What a small antibody finds on a sulfur carrier domain

The target is the bifunctional sulfur carrier protein/thiazole synthase protein from Salinivirga cyanobacteriivorans, and the sequence used here may be only one domain of it. The binder is an antibody Fv, a heavy-chain and a light-chain variable domain. Every structure and every effect on binding described here comes from a prediction model, not from an experiment. Whether any of these designs binds in reality is unknown.

Target sequence: MIVNIKNITIFAEGKIKGANLKKTRRFTMKLQINHKEEQFEQNELTLYKLLEIKDLTFKRLLIRVNGKVINENEIGDTKLKDGDQLDIVRIISGG

Starting design: VH: QVQLQQSGAELVKPGASVKLSCKASGYTYVSKYFYWVKQRPGQGLEWIGEINLDDGNTNFNEKFKSKATLTVDKSSSTAYMQLSSLTSEDSAVYYCTRGRSATYWGQGTLVTVSA VL: DIQMTQSPASLSVSVGETVTITCRASENVFFGLAWYQQKQGKSPQLLVYAISTLADGVPSRFSGSGSGTQYSLKINSLQSEDFGSYYCQHNSEPPLTFGGGTKLEIK

Residues are numbered sequentially along each chain as shown, not by an antibody numbering scheme. In the starting design, the binder covers two helical stretches of the target, around Tyr48 to Ile53 and Glu72 to Asp77, plus nearby loop residues such as Asp55, Phe58 and Arg60. The site mixes greasy and aromatic surface with many charges. The heavy-chain sits toward Asp55 and Glu52: its Tyr33 hydrogen-bonds to Asp55, its Arg100 forms a salt bridge with the same residue, and its Ser101 hydrogen-bonds to Glu52. The light-chain lies over Tyr48 and the second helix, with Phe31 as its broadest contact. This design is the first reference. Each trial changes the current reference, and a changed design replaces it only if it is predicted to bind better.

Trial 1 combines three mutations: T103E in the heavy-chain, and F30Y and N91F in the light-chain. Together they are predicted to strengthen binding by a large margin, and the triple mutant becomes the reference. Heavy-chain Thr103, in CDR-H3, had no lasting contact with the target; Glu103 now comes within reach of the target's Lys49, though only lightly. Light-chain Tyr30, in CDR-L1, keeps the contacts Phe30 had with Arg60 and Glu72 and adds a hydrogen bond to Arg60. Light-chain Asn91, in CDR-L3, only grazed the target, whereas Phe91 lies firmly against Tyr48. An aromatic ring probably suits that tyrosine better than a small polar side chain, but the trial cannot divide the credit among the three.

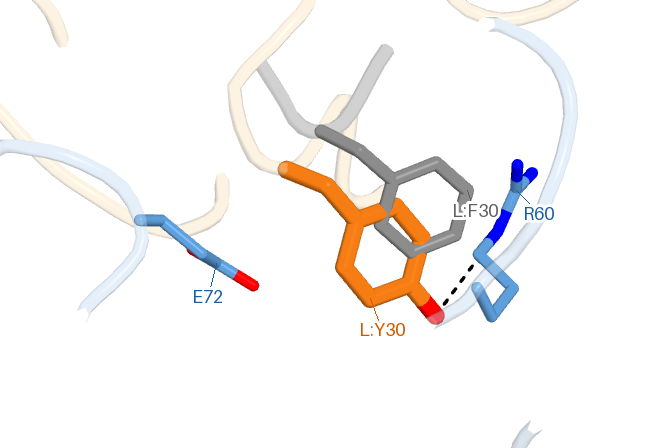
Light-chain F30Y, with the old side chain in gray, the new one in orange and the target's Arg60 and Glu72 in blue. Each close-up shows one of several predicted models, with close polar atoms joined by dashes; the description keeps to bonds found in a majority of the models.

Trial 2 brings together heavy-chain Y29F and light-chain Y30R and F31I. This version ranks lower than the reference, which stays in place. Heavy-chain Tyr29, in CDR-H1, touched Lys49 and Ile53, and Phe29 does not. Arg30 trades the tyrosine's contact with Arg60 for a salt bridge with Glu72 and hydrogen bonds to the backbone of Phe58 and Lys59. Ile31 still reaches Tyr48, Glu72 and Ile75 but gives up Leu51 and Thr57. The whole pose shifts as well, so the loss cannot be pinned on one mutation; the smaller, non-aromatic Ile31 covering less surface may be part of it.

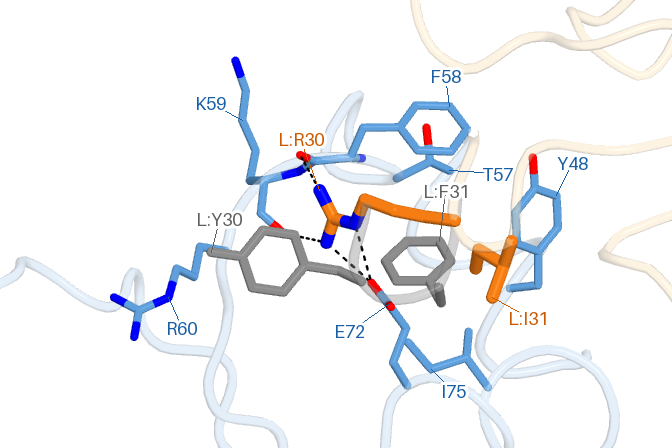
Light-chain F31I and Y30R, with the target's Tyr48, Thr57, Phe58, Lys59, Arg60, Glu72 and Ile75.

Trial 3 tests heavy-chain Y29V alone. By the model, it is about as likely to bind as the reference, which is kept. Val29 loses the contacts that Tyr29 made with the target's Lys49 and Ile53, yet the prediction hardly moves. Those contacts probably contribute little in this design.

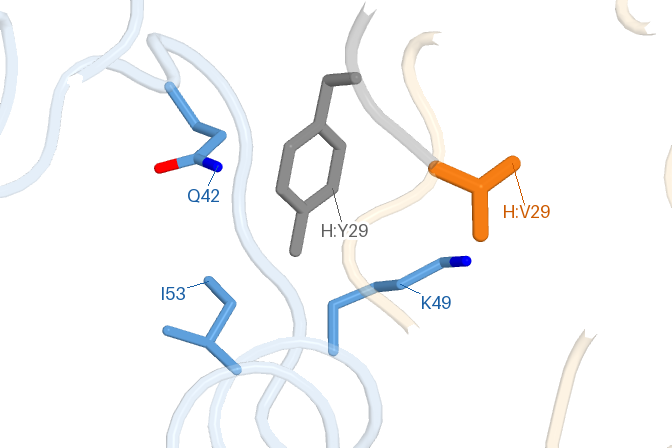
Heavy-chain Y29V, with the target's Gln42, Lys49 and Ile53.

Trial 4 is light-chain A50N. It is expected to hurt binding badly, and the reference stays. Ala50, in CDR-L2, is a small side chain resting against the target's Tyr48. The model does not place Asn50 with any confidence, so its new contacts cannot be read. A plausible inference is that the spot beside Tyr48 favors something small and nonpolar over a larger, polar amide.

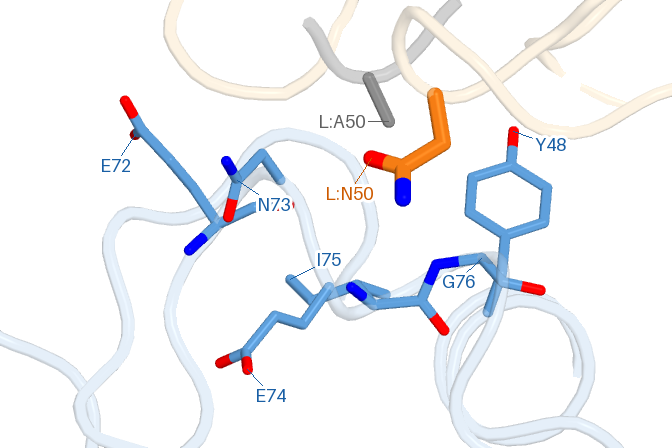
Light-chain A50N, with the target's Tyr48, Glu72, Asn73, Glu74, Ile75 and Gly76.

Trial 5 is heavy-chain V30T. It scores above the reference and takes its place. Val30, in CDR-H1, made no lasting contact with the target. Thr30 rests against Lys49 and Ile53 and hydrogen-bonds to Glu52, while light-chain Tyr30 loses its hydrogen bond to Arg60. The likely reason for the gain is that threonine carries a hydroxyl that can pair with the charged Glu52, which valine cannot do.

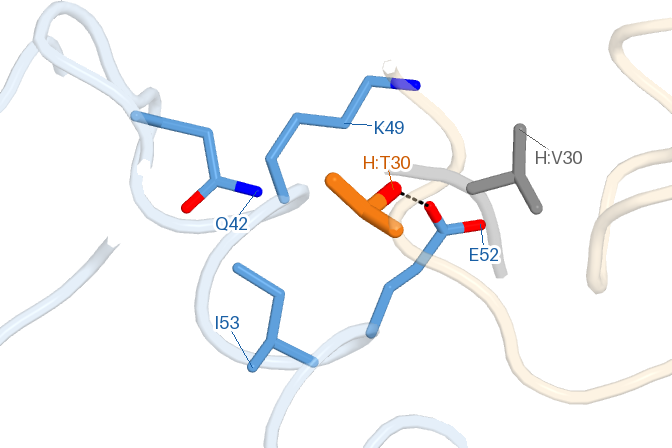
Heavy-chain V30T, with the old binder laid onto the new pose and the target's Gln42, Lys49, Glu52 and Ile53.

Trial 6 changes three light-chain residues: Y30N, S92G and E93T. The combination is much less likely to bind, by the model, and is not carried forward. Asn30 only brushes Phe58 and Glu72, where Tyr30 lay against Arg60 and Glu72. Ser92 and Glu93, in CDR-L3, touched Phe58 lightly; Gly92 still does, but Thr93 does not. Phe91 gains contact with Phe58. On the heavy-chain, Arg100 loses its salt bridge with Asp55 and Ser101 its hydrogen bond to Tyr48, while Glu103 no longer sits near the like-charged Glu52. Losing those polar contacts may explain the drop, but no single mutation can be blamed.

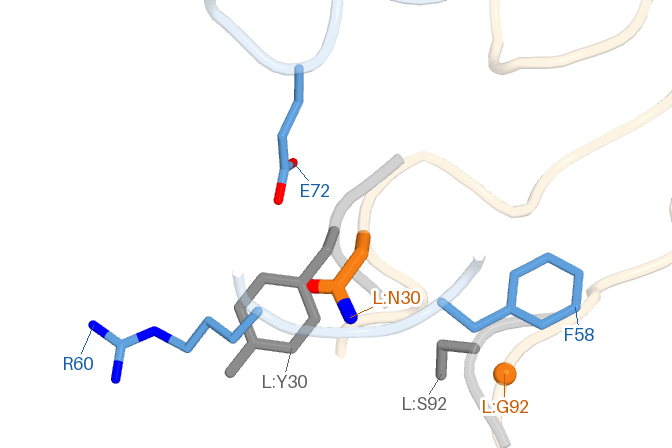
Light-chain Y30N and S92G, with the target's Phe58, Arg60 and Glu72.

Trial 7 is light-chain Y30G alone. It is predicted to bind about as well as the reference, which does not change. Gly30 has no side chain to lay against Arg60 and Glu72, and keeps only a light touch on Glu72. Evidently the contact made by Tyr30 is worth little to the prediction. That also makes it less likely that losing Tyr30 was the whole problem in trial 6, although asparagine is not glycine.

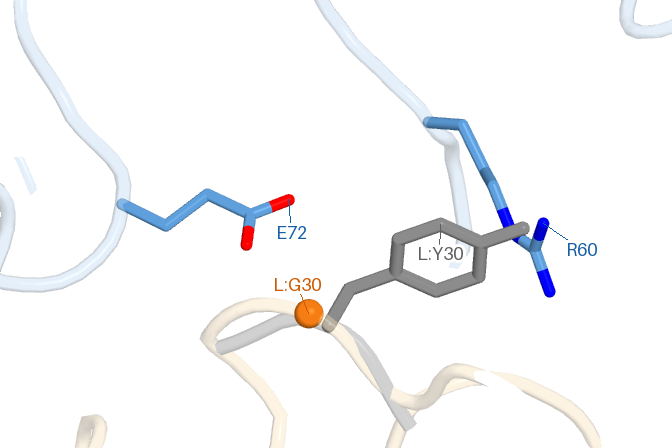
Light-chain Y30G, with the target's Arg60 and Glu72.

Trial 8 is heavy-chain Y27W. The prediction stays level with the reference, which remains. Position 27 lies in CDR-H1, but neither Tyr27 nor Trp27 makes lasting contact with the target. Swapping one large aromatic for another away from the interface would be expected to change little.

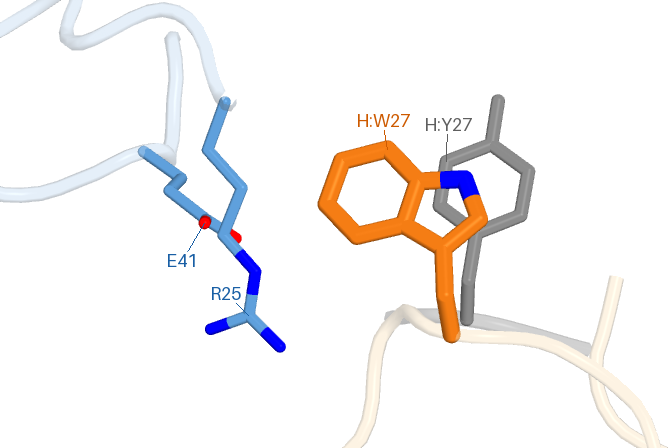
Heavy-chain Y27W, with the target's Arg25 and Glu41.

Trial 9 is heavy-chain Y33G. It is predicted to weaken binding, so the reference stands. Tyr33, in CDR-H1, both rests against the target's Asp55 and hydrogen-bonds to it. Gly33 does neither. The simplest inference is that the tyrosine ring and hydroxyl are useful here, since glycine offers no replacement for either.

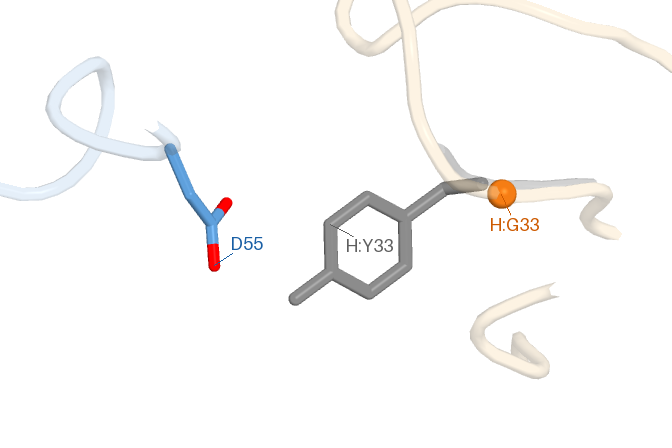
Heavy-chain Y33G, with the target's Asp55.

Trial 10 is heavy-chain G99S. It ranks level with the reference, and nothing is carried forward. Gly99, in CDR-H3, only grazes the target's Glu52, while Ser99 forms a hydrogen bond with it. The contacts do not explain why this brings no predicted benefit. Glu52 already has other heavy-chain partners, so one more may add little.

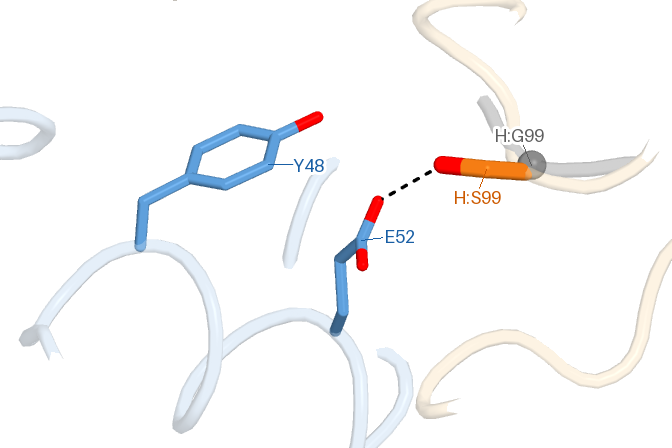
Heavy-chain G99S, with the target's Tyr48 and Glu52.

Trial 11 joins heavy-chain S101L with light-chain I51T and F91W. Binding is predicted to be far weaker, and the reference is retained. In the reference, heavy-chain Ser101 hydrogen-bonds to Tyr48, light-chain Ile51 lies against Glu72 and Asn73, and light-chain Phe91 lies against Tyr48. The model is not confident where any of the three new side chains goes. Leucine cannot make serine's side-chain hydrogen bond, which may matter, but the three effects cannot be separated.

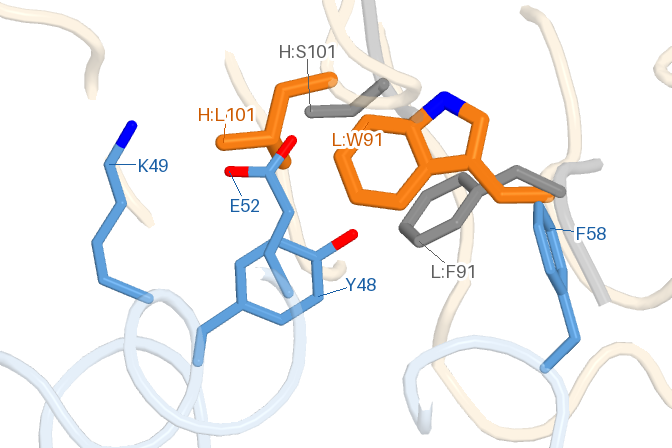
Light-chain F91W and heavy-chain S101L, with the target's Tyr48, Lys49, Glu52 and Phe58.

Trial 12 is light-chain S52R. It is expected to help, and it becomes the reference. Ser52, in CDR-L2, hydrogen-bonds to the backbone of the target's Asn73. Arg52 keeps that bond, lies against Asn73, and adds a salt bridge with Asp77; neighboring Thr53 loses some of its contact with Asp77. The positive charge meeting an acidic residue is the likely source of the gain.

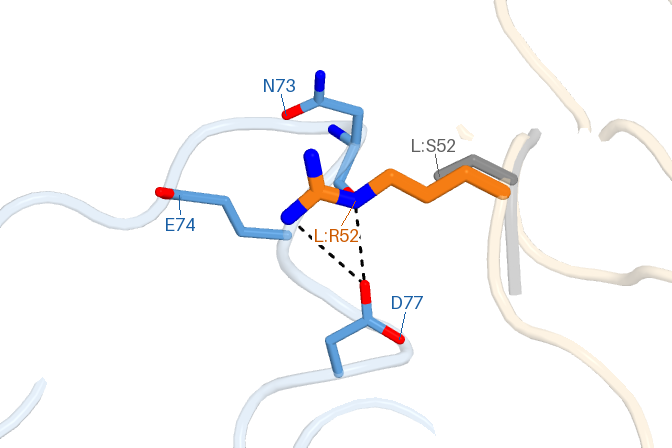
Light-chain S52R, with the target's Asn73, Glu74 and Asp77.

Trial 13 combines heavy-chain Y33M with light-chain R52I and S92G. It scores below the reference, which stays. Met33 makes no lasting contact in place of Tyr33's pairing with Asp55. Ile52 still touches Asn73 but loses both the hydrogen bond to its backbone and the salt bridge with Asp77. Gly92, like Ser92, makes only light contact, now with Lys59 as well as Phe58. Other losses include light-chain Ala50 against Tyr48 and Pro94 against Phe58. An uncharged, greasy side chain cannot replace arginine's salt bridge, but the share of each mutation remains unknown.

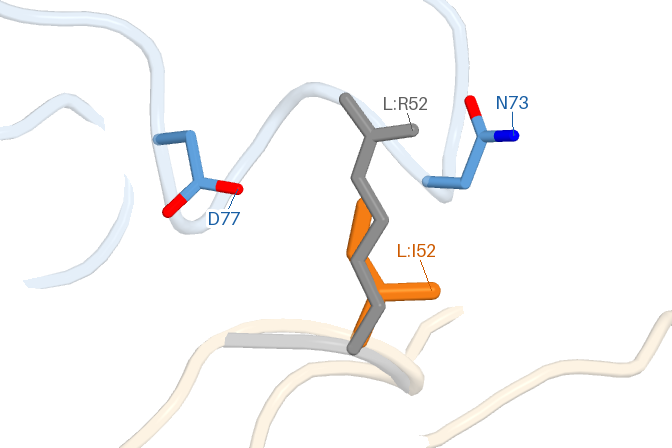
Light-chain R52I, with the old binder laid onto the new pose and the target's Asn73 and Asp77.

Trial 14 groups heavy-chain Y29D and E103D with light-chain R52S. The result is less likely to bind, by the model, and the reference is unchanged. Asp29 only grazes Ile53, and Asp103 keeps the salt bridge that Glu103 makes with Lys49. Ser52 keeps the hydrogen bond to the backbone of Asn73 but loses the salt bridge with Asp77. Since trial 12 showed serine scoring below arginine at this position, R52S alone could account for the drop, and the other two mutations cannot be judged.

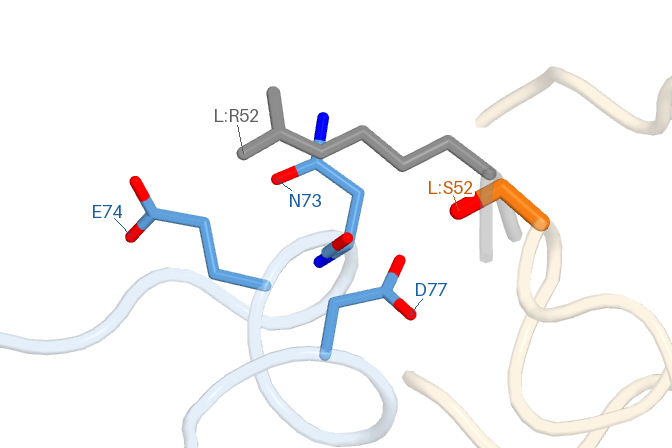
Light-chain R52S, with the target's Asn73, Glu74 and Asp77.

Trial 15 is light-chain L96F. It ranks lower than the reference, which is kept. Leu96, in CDR-L3, rests against the target's Phe58, and Phe96 makes no lasting contact. Light-chain Phe31 and Phe91 move onto Phe58 instead, and Phe91 gives up Tyr48. Perhaps the larger ring does not fit where leucine does, and its neighbors rearrange around it.

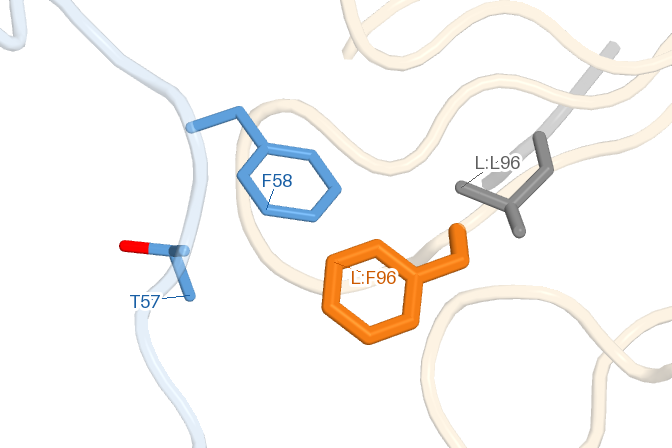
Light-chain L96F, with the target's Thr57 and Phe58.

Trial 16 puts a different aromatic at the same position, L96Y. Binding is predicted to be much weaker, and the reference stays. Tyr96 also loses Phe58, and Phe91 again leaves Tyr48 for Phe58. Here light-chain Pro94 loses Phe58 too, and heavy-chain Thr30 loses its contact with Lys49. Size again looks like the likely problem, with tyrosine's added polarity possibly making it worse.

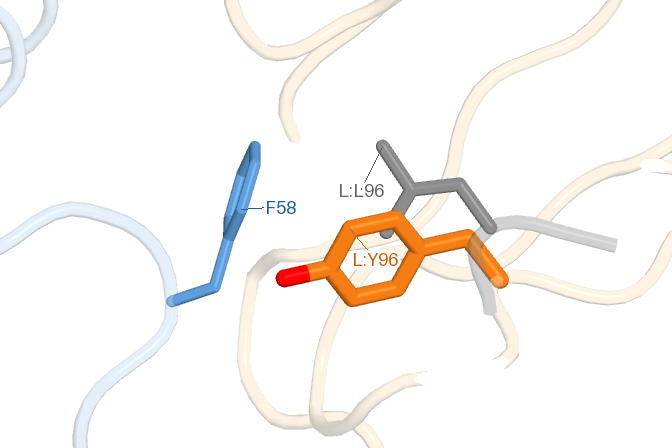
Light-chain L96Y, with the target's Phe58.

Trial 17 is light-chain Y30F. It is predicted to bind about as well as the reference, so nothing changes. Phe30 lies against Arg60 and Glu72 just as Tyr30 does. Removing the hydroxyl costs nothing noticeable, which makes sense given that Tyr30 has no hydrogen bond to the target in the reference.

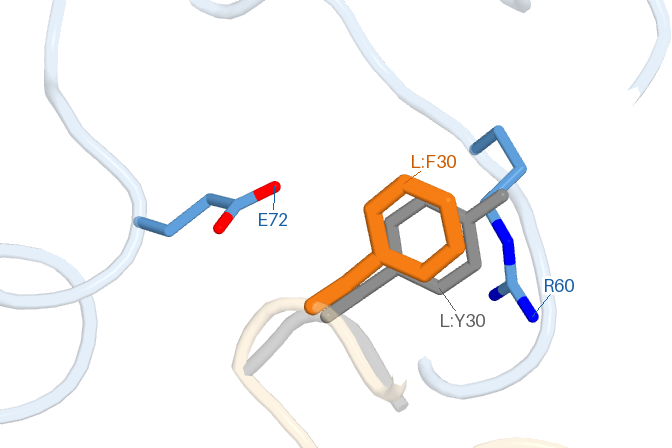
Light-chain Y30F, with the target's Arg60 and Glu72.

Trial 18 is light-chain F91M. It is expected to hurt binding severely, and the reference is kept. Met91 leaves Tyr48 and settles against Phe58. Across the interface, heavy-chain Tyr33 loses both its contacts with Asp55, and Arg100 loses a backbone hydrogen bond to Glu52. Methionine is greasy but not aromatic, so it is probably a poorer partner for Tyr48.

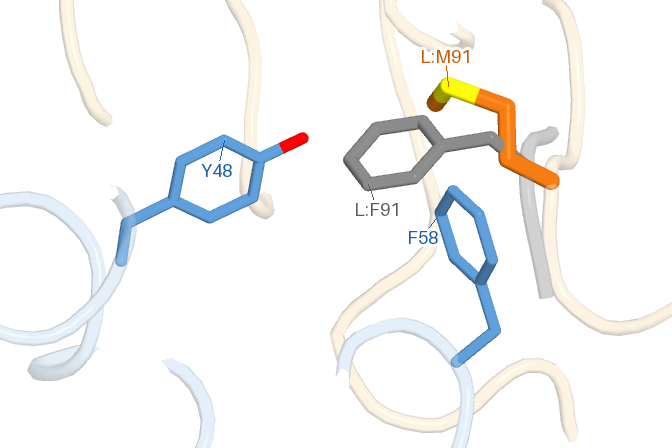
Light-chain F91M, with the target's Tyr48 and Phe58.

The best design overall is therefore the one from trial 12. It carries heavy-chain V30T and T103E and light-chain F30Y, S52R and N91F, and is predicted to bind far better than the starting design.

Final design: VH: QVQLQQSGAELVKPGASVKLSCKASGYTYTSKYFYWVKQRPGQGLEWIGEINLDDGNTNFNEKFKSKATLTVDKSSSTAYMQLSSLTSEDSAVYYCTRGRSAEYWGQGTLVTVSA VL: DIQMTQSPASLSVSVGETVTITCRASENVYFGLAWYQQKQGKSPQLLVYAIRTLADGVPSRFSGSGSGTQYSLKINSLQSEDFGSYYCQHFSEPPLTFGGGTKLEIK

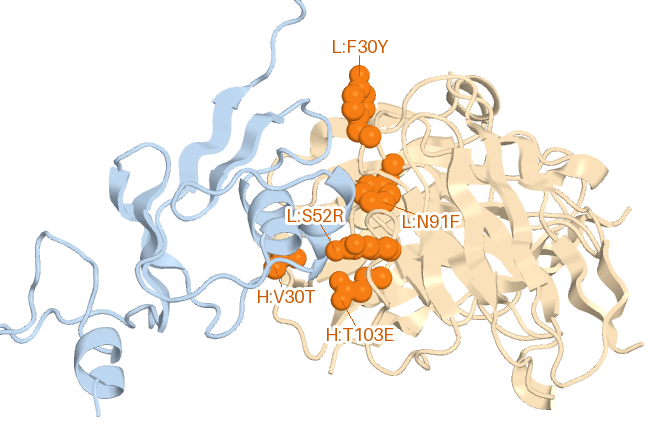
The whole final complex, with the target in pale blue, the binder in pale orange, and the side chains that differ from the start shown as orange spheres.

What do the predictions favor against this target? The center of the site is Tyr48, and it appears to want snug, nonpolar company from the light-chain: an aromatic phenylalanine at position 91, where methionine fares far worse, and a small alanine at position 50, where asparagine does. Next to it, Phe58 is best served by leucine at light-chain position 96; both larger aromatics tried there lose the contact and score lower.

Around that core, the predictions reward matching the target's charges. Arginine at light-chain position 52 suits Asp77 and scores above serine. Threonine at heavy-chain position 30 can hydrogen-bond to Glu52 and scores above valine. Tyrosine at heavy-chain position 33 serves Asp55, and glycine there costs binding. Glutamate at heavy-chain position 103 pairs with Lys49, but it arrived along with other mutations, so its own value is unproven. The same doubt covers light-chain Phe31 and Ile51 and heavy-chain Ser101, which were only ever changed in groups that did worse; leaving them alone is the cautious choice.

Some positions seem forgiving. Light-chain position 30 accepts tyrosine, phenylalanine or glycine, and heavy-chain positions 27, 29 and 99 each tolerate a single mutation with little change. The things to avoid are bulk at light-chain position 96, a polar amide at position 50, and the loss of the aromatic ring at position 91. An added contact is no guarantee either: the new hydrogen bond from heavy-chain Ser99 to Glu52 brings no predicted gain.